Designing a minibinder against an isochorismatase-like protein

Our target is an isochorismatase-like domain-containing protein.

Here is its sequence: MTTTAFPSGTALVLVDLQHWIVSRPVAPHSGAAVVRAAARLKAAFEAAGRPVVLVRHARLDGSDGGPDSHVNRFAAEVAARPGNEVVTKYTISAFAGTDLDALLRRLGATALVVAGIATEYGVGETVRGAVSLGHPVTVVEDAVSALSAPAHTAALAALRGLGVTVTSTDELIGPAD

And here is the 63-residue minibinder we start from: RVSYEEYAGKIKNARAETLRFELFIAKDDLEETEANLKTEEDEKIIEFNKKAIAYIKELLAAQ

In silico complex, binder last:
């Protein structure tokens, strides 16, 4: 069954799809594959008039030159556009030390679809944060990736254990062709 | 890059999951810098990351 439905109140959260992160060796999906899937999700949510939140991770030690530096820019395929929201985090969860919760409430978001890198780090901890705040969460398994394939599998299994729905890009928004 | 002392202050009360991520970042940065060591600035980056790794391990052990 193919579905493109995301009810009113569903927001897309793209975690850390910035140059220095997407260029790292990740598995089972390459950084490029994750970005491509996330771009399809982003376009679908924008076309449906649903919120898109881009989360940027800036390093605590400043080694990345700060949140606006080149290495912290989002990959071109998922670049922020007018109407998108951007949240900068310095810790592993996008909710920790940020206004993400308040932003989601302002946007009318009650359910989240999450994609990004890495499944076991920023993605995983952000999803756990959303669950603890009472949000239904869907993770798009081909739009997330990890430092290793076993870490990806284990992280998704743990999230399923918390009641998180795991789906694919094609299942959520239909095949590309 | 902030000073080591400023960085250490930012992470001293961080949760274990944050510390594990910072440890991964520091190790990755150290490995890359050592592989491409050319300058005195690279040596300072190596020293920074070695101190950070040691401190993060201490913080994790205390939790």
């Amino acid at each position: 069954m193919t579905t493109t439905a995301f009810p009113s109140g569903t927001a897309l959260v793209l975690v850390d799809l910035q140059h220095w992160i997407v260029s790292r060796p990740v598995a089972p999906h390459s950084g490029a594959a994750v970005v491509r899937a996330a771009a399809r999700l982003k376009a679908a949510f924008e076309a449906a008039g649903r919120p898109v939140v881009l989360v940027r991770h800036a390093r605590l030690d400043g080694s990345d030159g700060g949140p606006d530096s080149h290495v912290n820019r989002f990959a071109a395929e998922v670049a922020a556009r007018p109407g998108n929201e951007v949240v900068t985090k310095y810790t592993i969860s996008a909710f920790a030390g940020t206004d993400l919760d308040a932003l989601l409430r302002r946007l009318g978001a009650t359910a989240l679809v999450v994609a990004g890198i890495a499944t076991e780090y920023g993605v995983g901890e952000t999803v756990r944060g959303a669950v603890s705040l009472g949000h239904p969460v869907t993770v798009v398994e081909d739009a997330v990736s990890a430092l290793s394939a076993p870490a990806h599998t284990a992280a998704l299994a743990a999230l399923r254990g918390l009641g998180v729905t795991v789906t694919s890009t094609d299942e959520l928004i239909g095949p590309a062709d | 890059r902030v000073s080591y002392e400023e960085y250490a202050g930012k992470i001293k009360n961080a949760r274990a999951e944050t510390l594990r991520f910072e440890l991964f970042i520091a190790k990755d940065d150290l490995e890359e810098t050592e592989a491409n060591l050319k300058t005195e600035e690279d040596e300072k980056i190596i020293e920074f990351n070695k101190k950070a790794i040691a401190y993060i391990k201490e913080l994790l052990a205390a939790q």

All the structures and outcomes we discuss are computed predictions, and none has been measured in an experiment.

We begin with R15→N, which is predicted to weaken binding to the target. R15 sits in a binder loop and forms a salt bridge with the target's E125. Asparagine is shorter and neutral, and with it the binder can no longer be placed confidently. The likely cause is the lost charge pair. The starting design remains the running best.

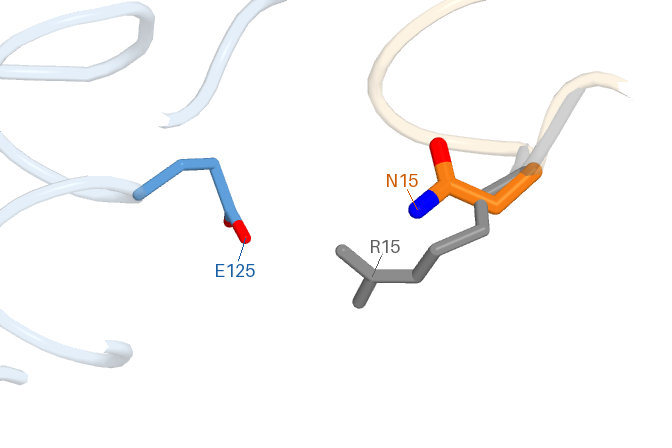
R15→N is laid onto the earlier pose, with the old side chain in gray, the new one in orange and the target's E125 in blue. Dashes in these pictures mark polar contacts in a single prediction; the text counts only contacts that most of the models share.

Upon I11→V/F21→S, the complex is predicted to form far less readily. The binder's I11, in helix 1, only grazes target L60, whereas its F21, in helix 2, nestles against target H57, I92 and Y121. The variant has no reliable docking position. We may suspect the missing aromatic ring, although the two changes come together and we cannot divide the blame.

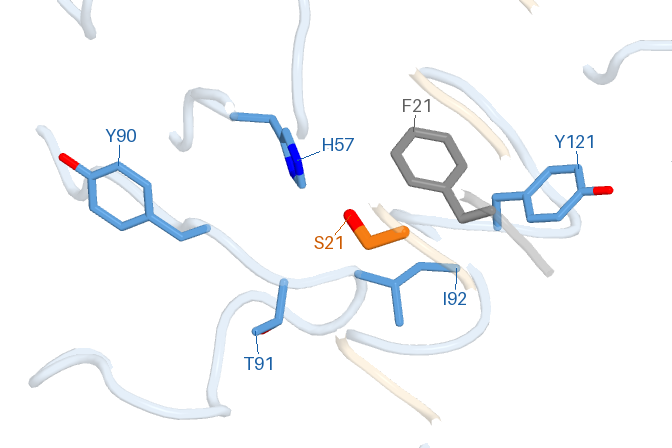
F21→S is shown among target H57, Y90, T91, I92 and Y121.

With R15→N/F24→I installed, we expect an inferior binder. The bridge to target E125 is removed again, and helix 2 also loses the ring that rests on target L147. The modelled arrangement becomes uncertain. Since R15→N alone gives a similar setback, we learn little about isoleucine at position 24.

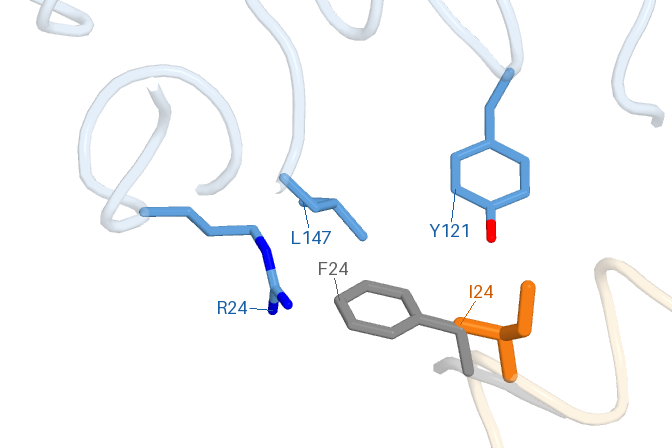
F24→I appears beside target R24, Y121 and L147.

I25→S probably impairs binding, and the predicted loss is large. I25, on binder helix 2, lies against the target's W20 and R59. Serine is small and polar, a poor cover for a tryptophan ring, and no convincing complex emerges. This position seems to need hydrophobic bulk.

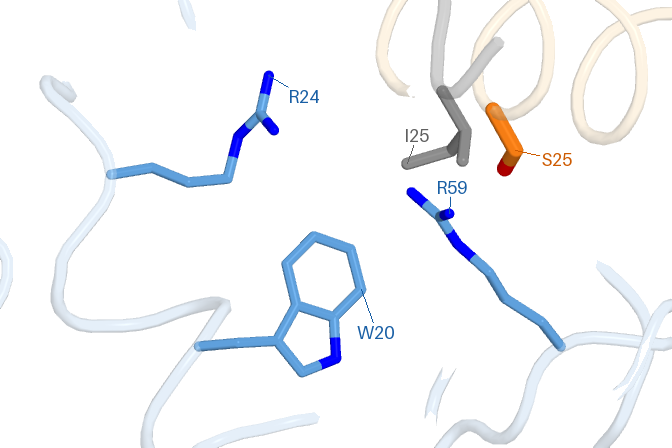
I25→S is drawn with target W20, R24 and R59.

R1→M/N13→G greatly weakens computed binding. At the binder's N terminus, R1 makes a salt bridge with target D61 and touches target S63, while N13, in a binder loop, has no lasting partner on the target. With both replaced, the binder finds no dependable seat. Methionine cannot supply the charge and glycine may loosen the loop, so either could be responsible.

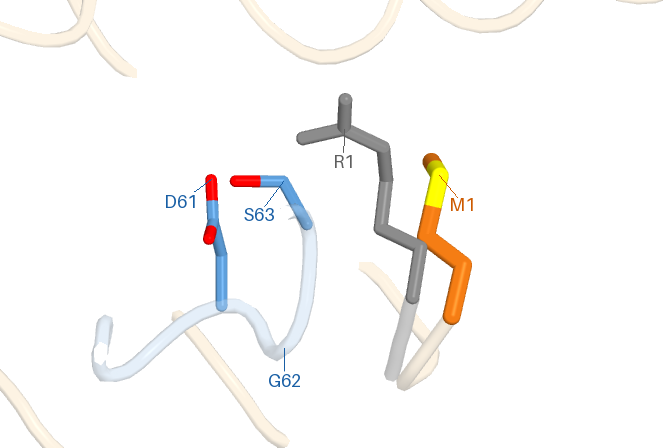
R1→M is overlaid on the earlier pose, near target D61, G62 and S63.

Upon K12→G/E43→D, the modelled complex forms much less readily. Neither K12 in binder helix 1 nor E43 in helix 3 touches the target consistently, so the contacts do not explain why the docking becomes unreliable. Glycine and aspartate are both poorer helix formers than the residues they replace, and the cost may lie in the binder's own fold.

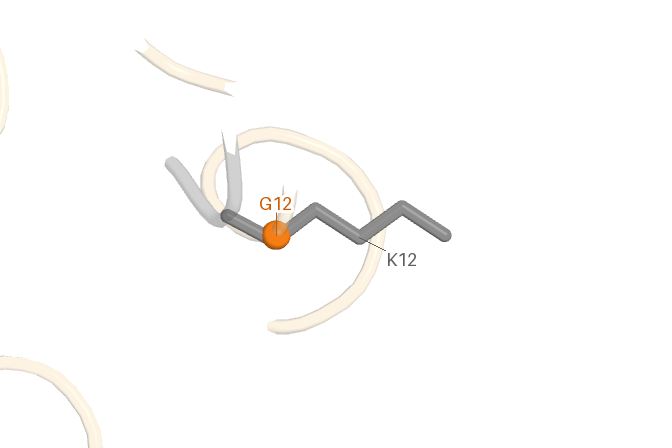
K12→G is shown with no target residue close enough to draw.

With Y7→F/F21→S installed, the design is predicted to be a far inferior binder. Y7, in binder helix 1, leans on target L60 and D61, and phenylalanine keeps its ring while dropping the hydroxyl. Serine again strips away the ring facing target H57, I92 and Y121, and the placement is unresolved. Suspicion of F21→S grows, though neither variant containing it isolates it.

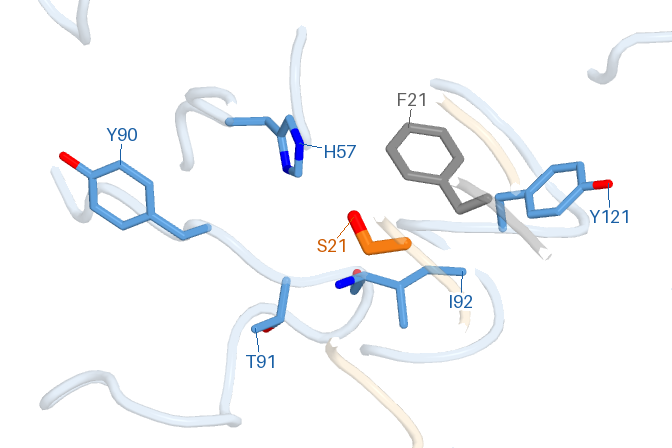
F21→S is seen against target H57, Y90, T91, I92 and Y121.

E32→K probably improves binding, according to the prediction. The glutamate, on binder helix 2, has no regular contact with the target, and the lysine sits close to the target's R24. That brings positive charges together, so this contact does not explain the gain. We carry K32 forward in the new running best.

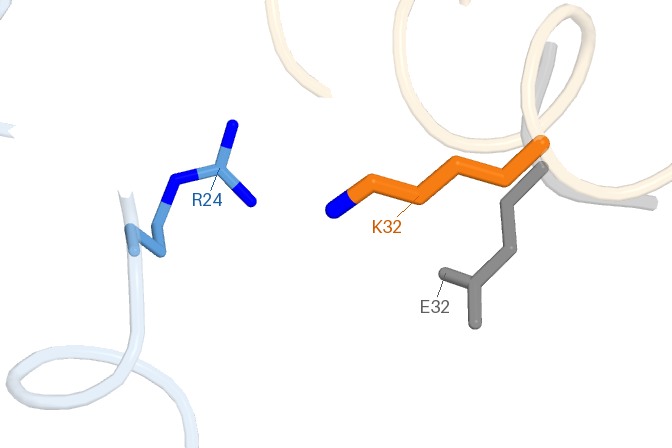
E32→K is shown next to target R24.

E22→W is predicted to weaken binding sharply. E22, on binder helix 2, lies against target L60. In the variant, the binder docks differently, with the tryptophan against target A80, R81 and P82. Perhaps the large ring cannot fit the original interface. Notice that a residue can find new partners while the design as a whole fares worse.

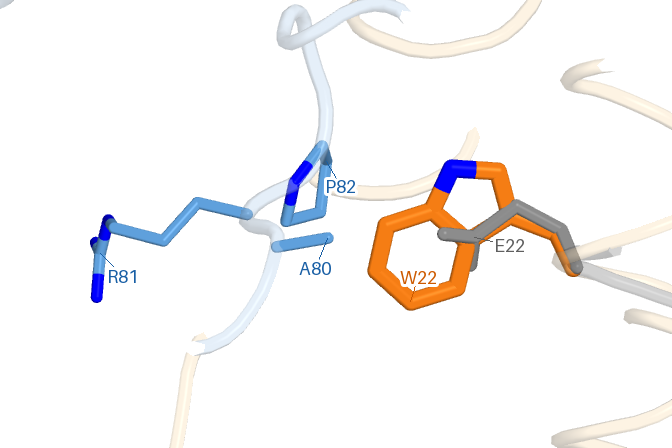
E22→W is shown with the old binder laid onto the new pose, by target A80, R81 and P82.

Upon F24→W, the complex is expected to form far less readily. In the running best, the binder's F24 contacts target R24 and L147, and tryptophan touches the same residues. Elsewhere, the binder's D29 is no longer close to target D61, which should if anything ease repulsion. The contacts give no clear explanation, although the larger ring may disturb how helix 2 sits.

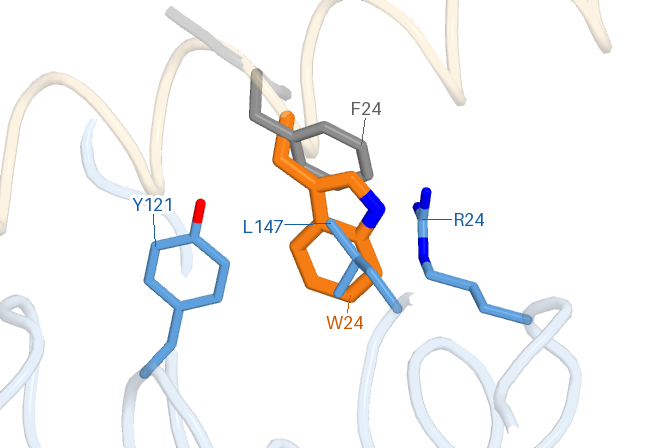
F24→W is drawn among target R24, Y121 and L147.

With F21→E installed, we expect a much poorer binder. Here position 21 changes alone, and the model cannot settle on a complex. A carboxylate replaces the ring that fits against target H57, I92 and Y121, and burying a charge among such neighbours is usually costly. Together with the serine variants, this suggests that the patch wants a large nonpolar side chain.

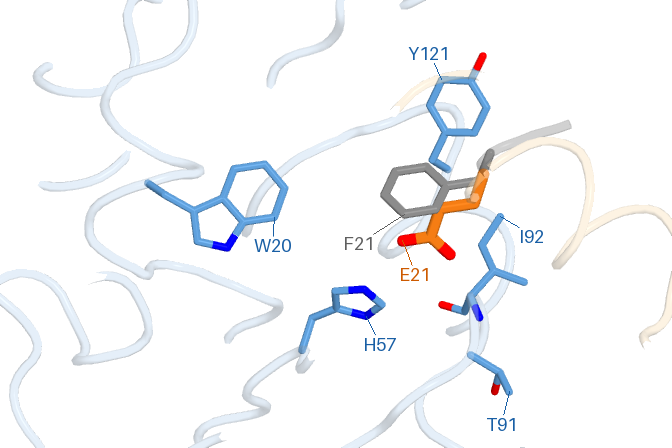
F21→E appears with target W20, H57, T91, I92 and Y121.

E17→Y probably impairs binding, by a wide margin in the prediction. E17, early in binder helix 2, presses against target E125 even though both are negative. You might think removing that charge would help, but with tyrosine the binder has no well-defined position on the target. The ring may simply be too big for this spot.

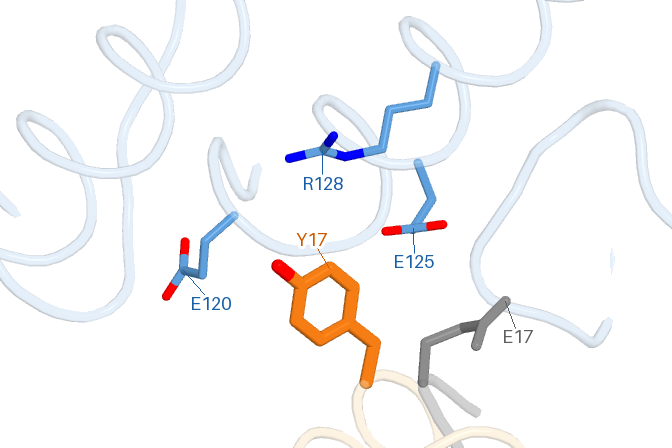
E17→Y is shown near target E120, E125 and R128.

R1→P/D28→H severely weakens predicted binding. The binder's R1 pairs with target D61 and touches S63, while its D28, on helix 2, pairs with target R24. Proline has no positive charge and histidine no negative one, and the resulting complex is doubtful. The lost salt bridges are a plausible cause, but we cannot say which matters more.

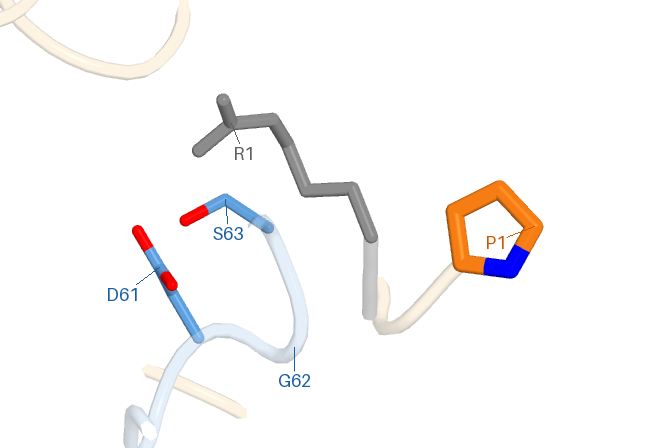
R1→P is superimposed on the earlier pose, beside target D61, G62 and S63.

Upon K10→F, the computed complex forms much less readily. K10 reaches from binder helix 1 to lie along target L60 and donate a hydrogen bond to its backbone. Phenylalanine might suit a leucine neighbour, but its side chain cannot make that bond, and no trustworthy docking remains. A flexible donor seems to matter here.

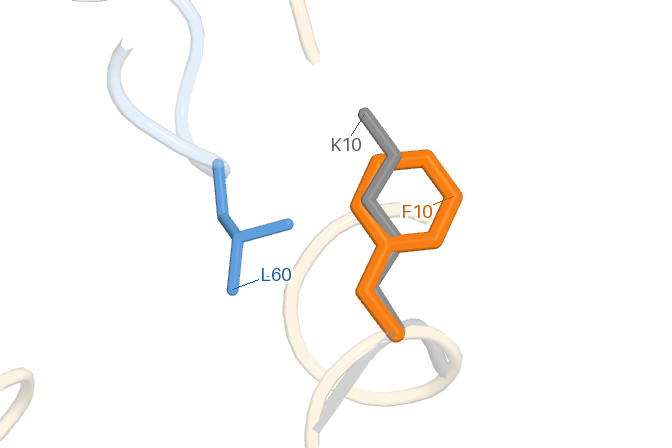
K10→F is laid onto the earlier pose, next to target L60.

With E17→T installed, the design is predicted to be a roughly equivalent binder. Threonine keeps the contact with target E125, sheds the like charge, and also touches target I92 and Y121. Meanwhile, the binder's D29 loses a salt bridge that it makes with target R59 in the running best. These effects may cancel, and we do not keep the change.

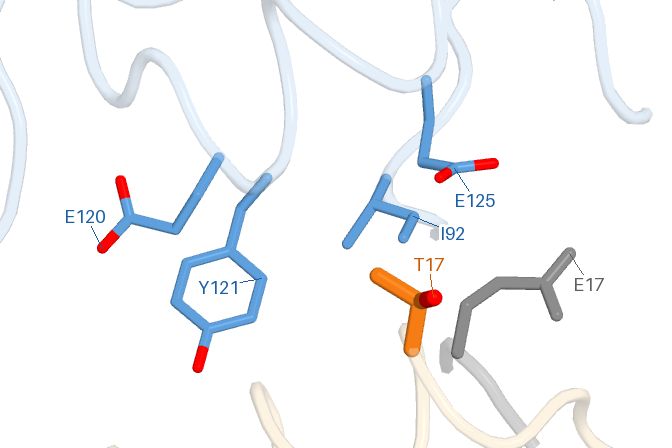
E17→T is drawn with target I92, E120, Y121 and E125.

K32→Q probably impairs binding, and the modelled drop is steep. Glutamine removes the positive charge near target R24 and only brushes that residue. Elsewhere, the binder's E17 no longer rests on target E125, nor its F24 on target R24. Lysine now outperforms both glutamate and glutamine, possibly through an indirect effect on the seating of helix 2.

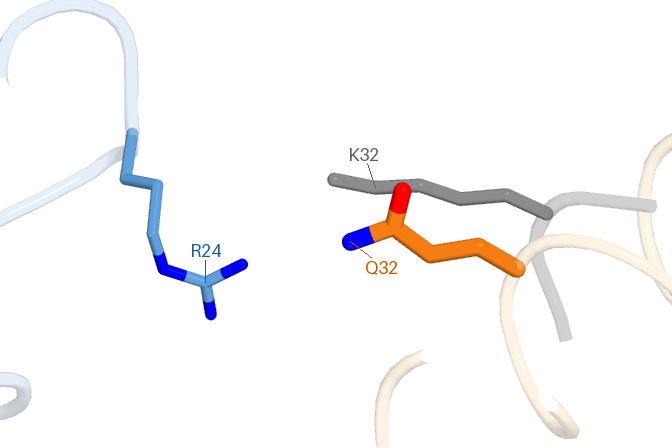
K32→Q appears beside target R24.

D29→N is predicted to weaken binding greatly. D29, on binder helix 2, forms the salt bridge with target R59 while lying near the negative target D61. Asparagine has nearly the same shape without the charge, yet the binder's placement becomes uncertain. We can infer that the attraction to the arginine outweighs the nearby repulsion.

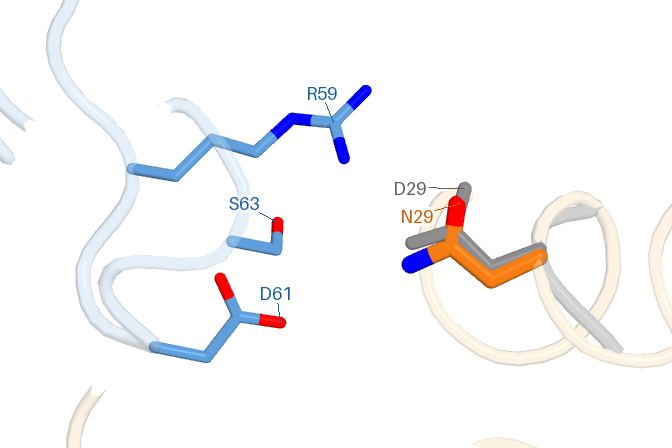
D29→N is overlaid on the earlier pose, among target R59, D61 and S63.

Upon T18→D, the complex is predicted to form more readily. The threonine, on binder helix 2, hardly reaches target T91 and I92. Aspartate settles against T91 and makes a hydrogen bond to the backbone of I92, a role that suits a carboxylate. The salt bridge from binder R15 to target E125, seen in the starting design, also returns. Both may contribute, and D18 joins K32 in the running best.

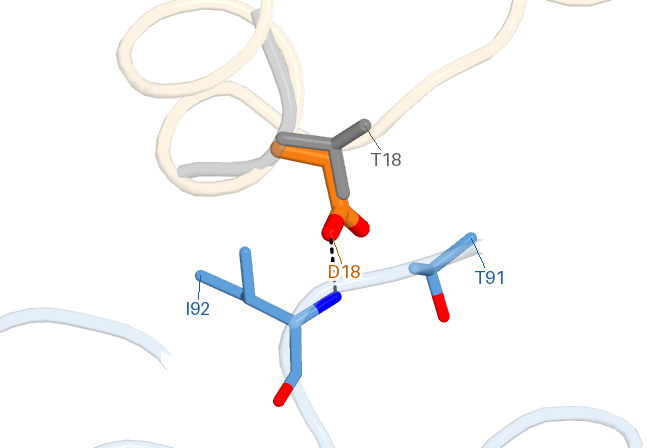
T18→D is shown with target T91 and I92.

With E17→P/I25→L installed, we expect a superior binder. Proline keeps the contact with target E125 without the like charge, and the first turn of a helix is a place where proline is well tolerated. In the running best, the binder's I25 contacts only target W20, whereas leucine reaches both W20 and R59. Either change could account for the gain, and we carry both forward.

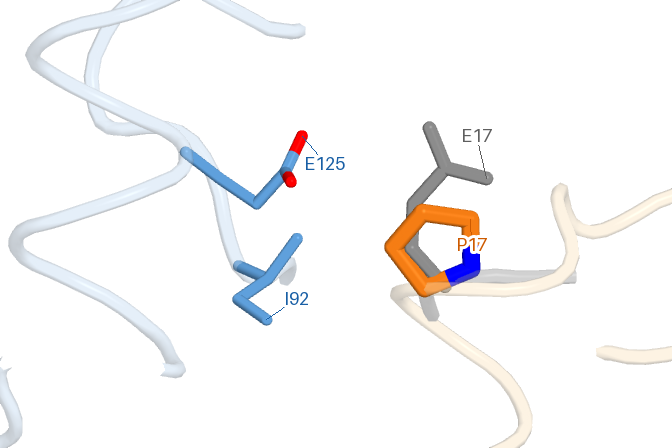
E17→P is drawn beside target I92 and E125.

That gives us the best design overall, E17→P/T18→D/I25→L/E32→K. It is predicted to bind far better than the start, and its interface is modelled with confidence.

Here is its sequence: RVSYEEYAGKIKNARAPDLRFELFLAKDDLEKTEANLKTEEDEKIIEFNKKAIAYIKELLAAQ

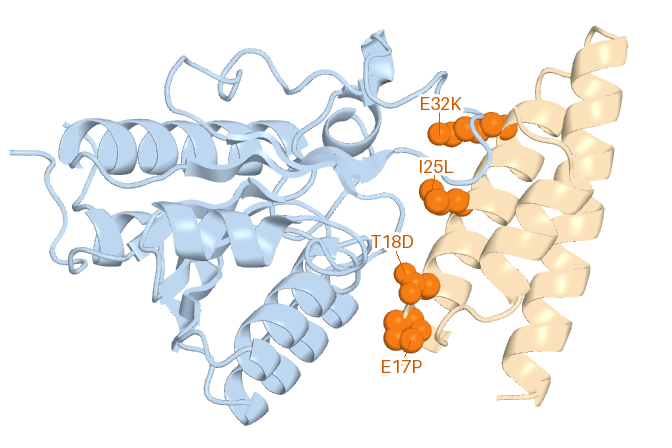
The whole final complex shows the target in pale blue and the binder in pale orange, with side chains that differ from the start as orange spheres.

So what does this target want from a binder? The predictions favor a nonpolar face on helix 2: phenylalanine at 21 against target H57 and Y121, phenylalanine at 24 against target R24 and L147, and an aliphatic residue such as leucine at 25 against target W20 and R59.

Around that face they favor complementary charges, with binder R1, R15, D28 and D29 meeting target D61, E125, R24 and R59, respectively. The evidence is most direct for R15 and D29, each changed alone. They also favor hydrogen bonds to the target's backbone, from binder K10 to L60 and from binder D18 to I92. The binder's V2, Y7 and F48 gather around target D61, though none is tested by itself. Binder position 17 accommodates a compact neutral residue, and position 32 does best with lysine despite the neighbouring positive charge.

The predictions argue against small polar or charged residues in the nonpolar face, against neutralizing the salt bridges, and against bigger aromatic side chains at binder positions 10, 17, 22 and 24. More tentatively, they also warn against changes that may loosen the binder's fold, even where it does not touch the target.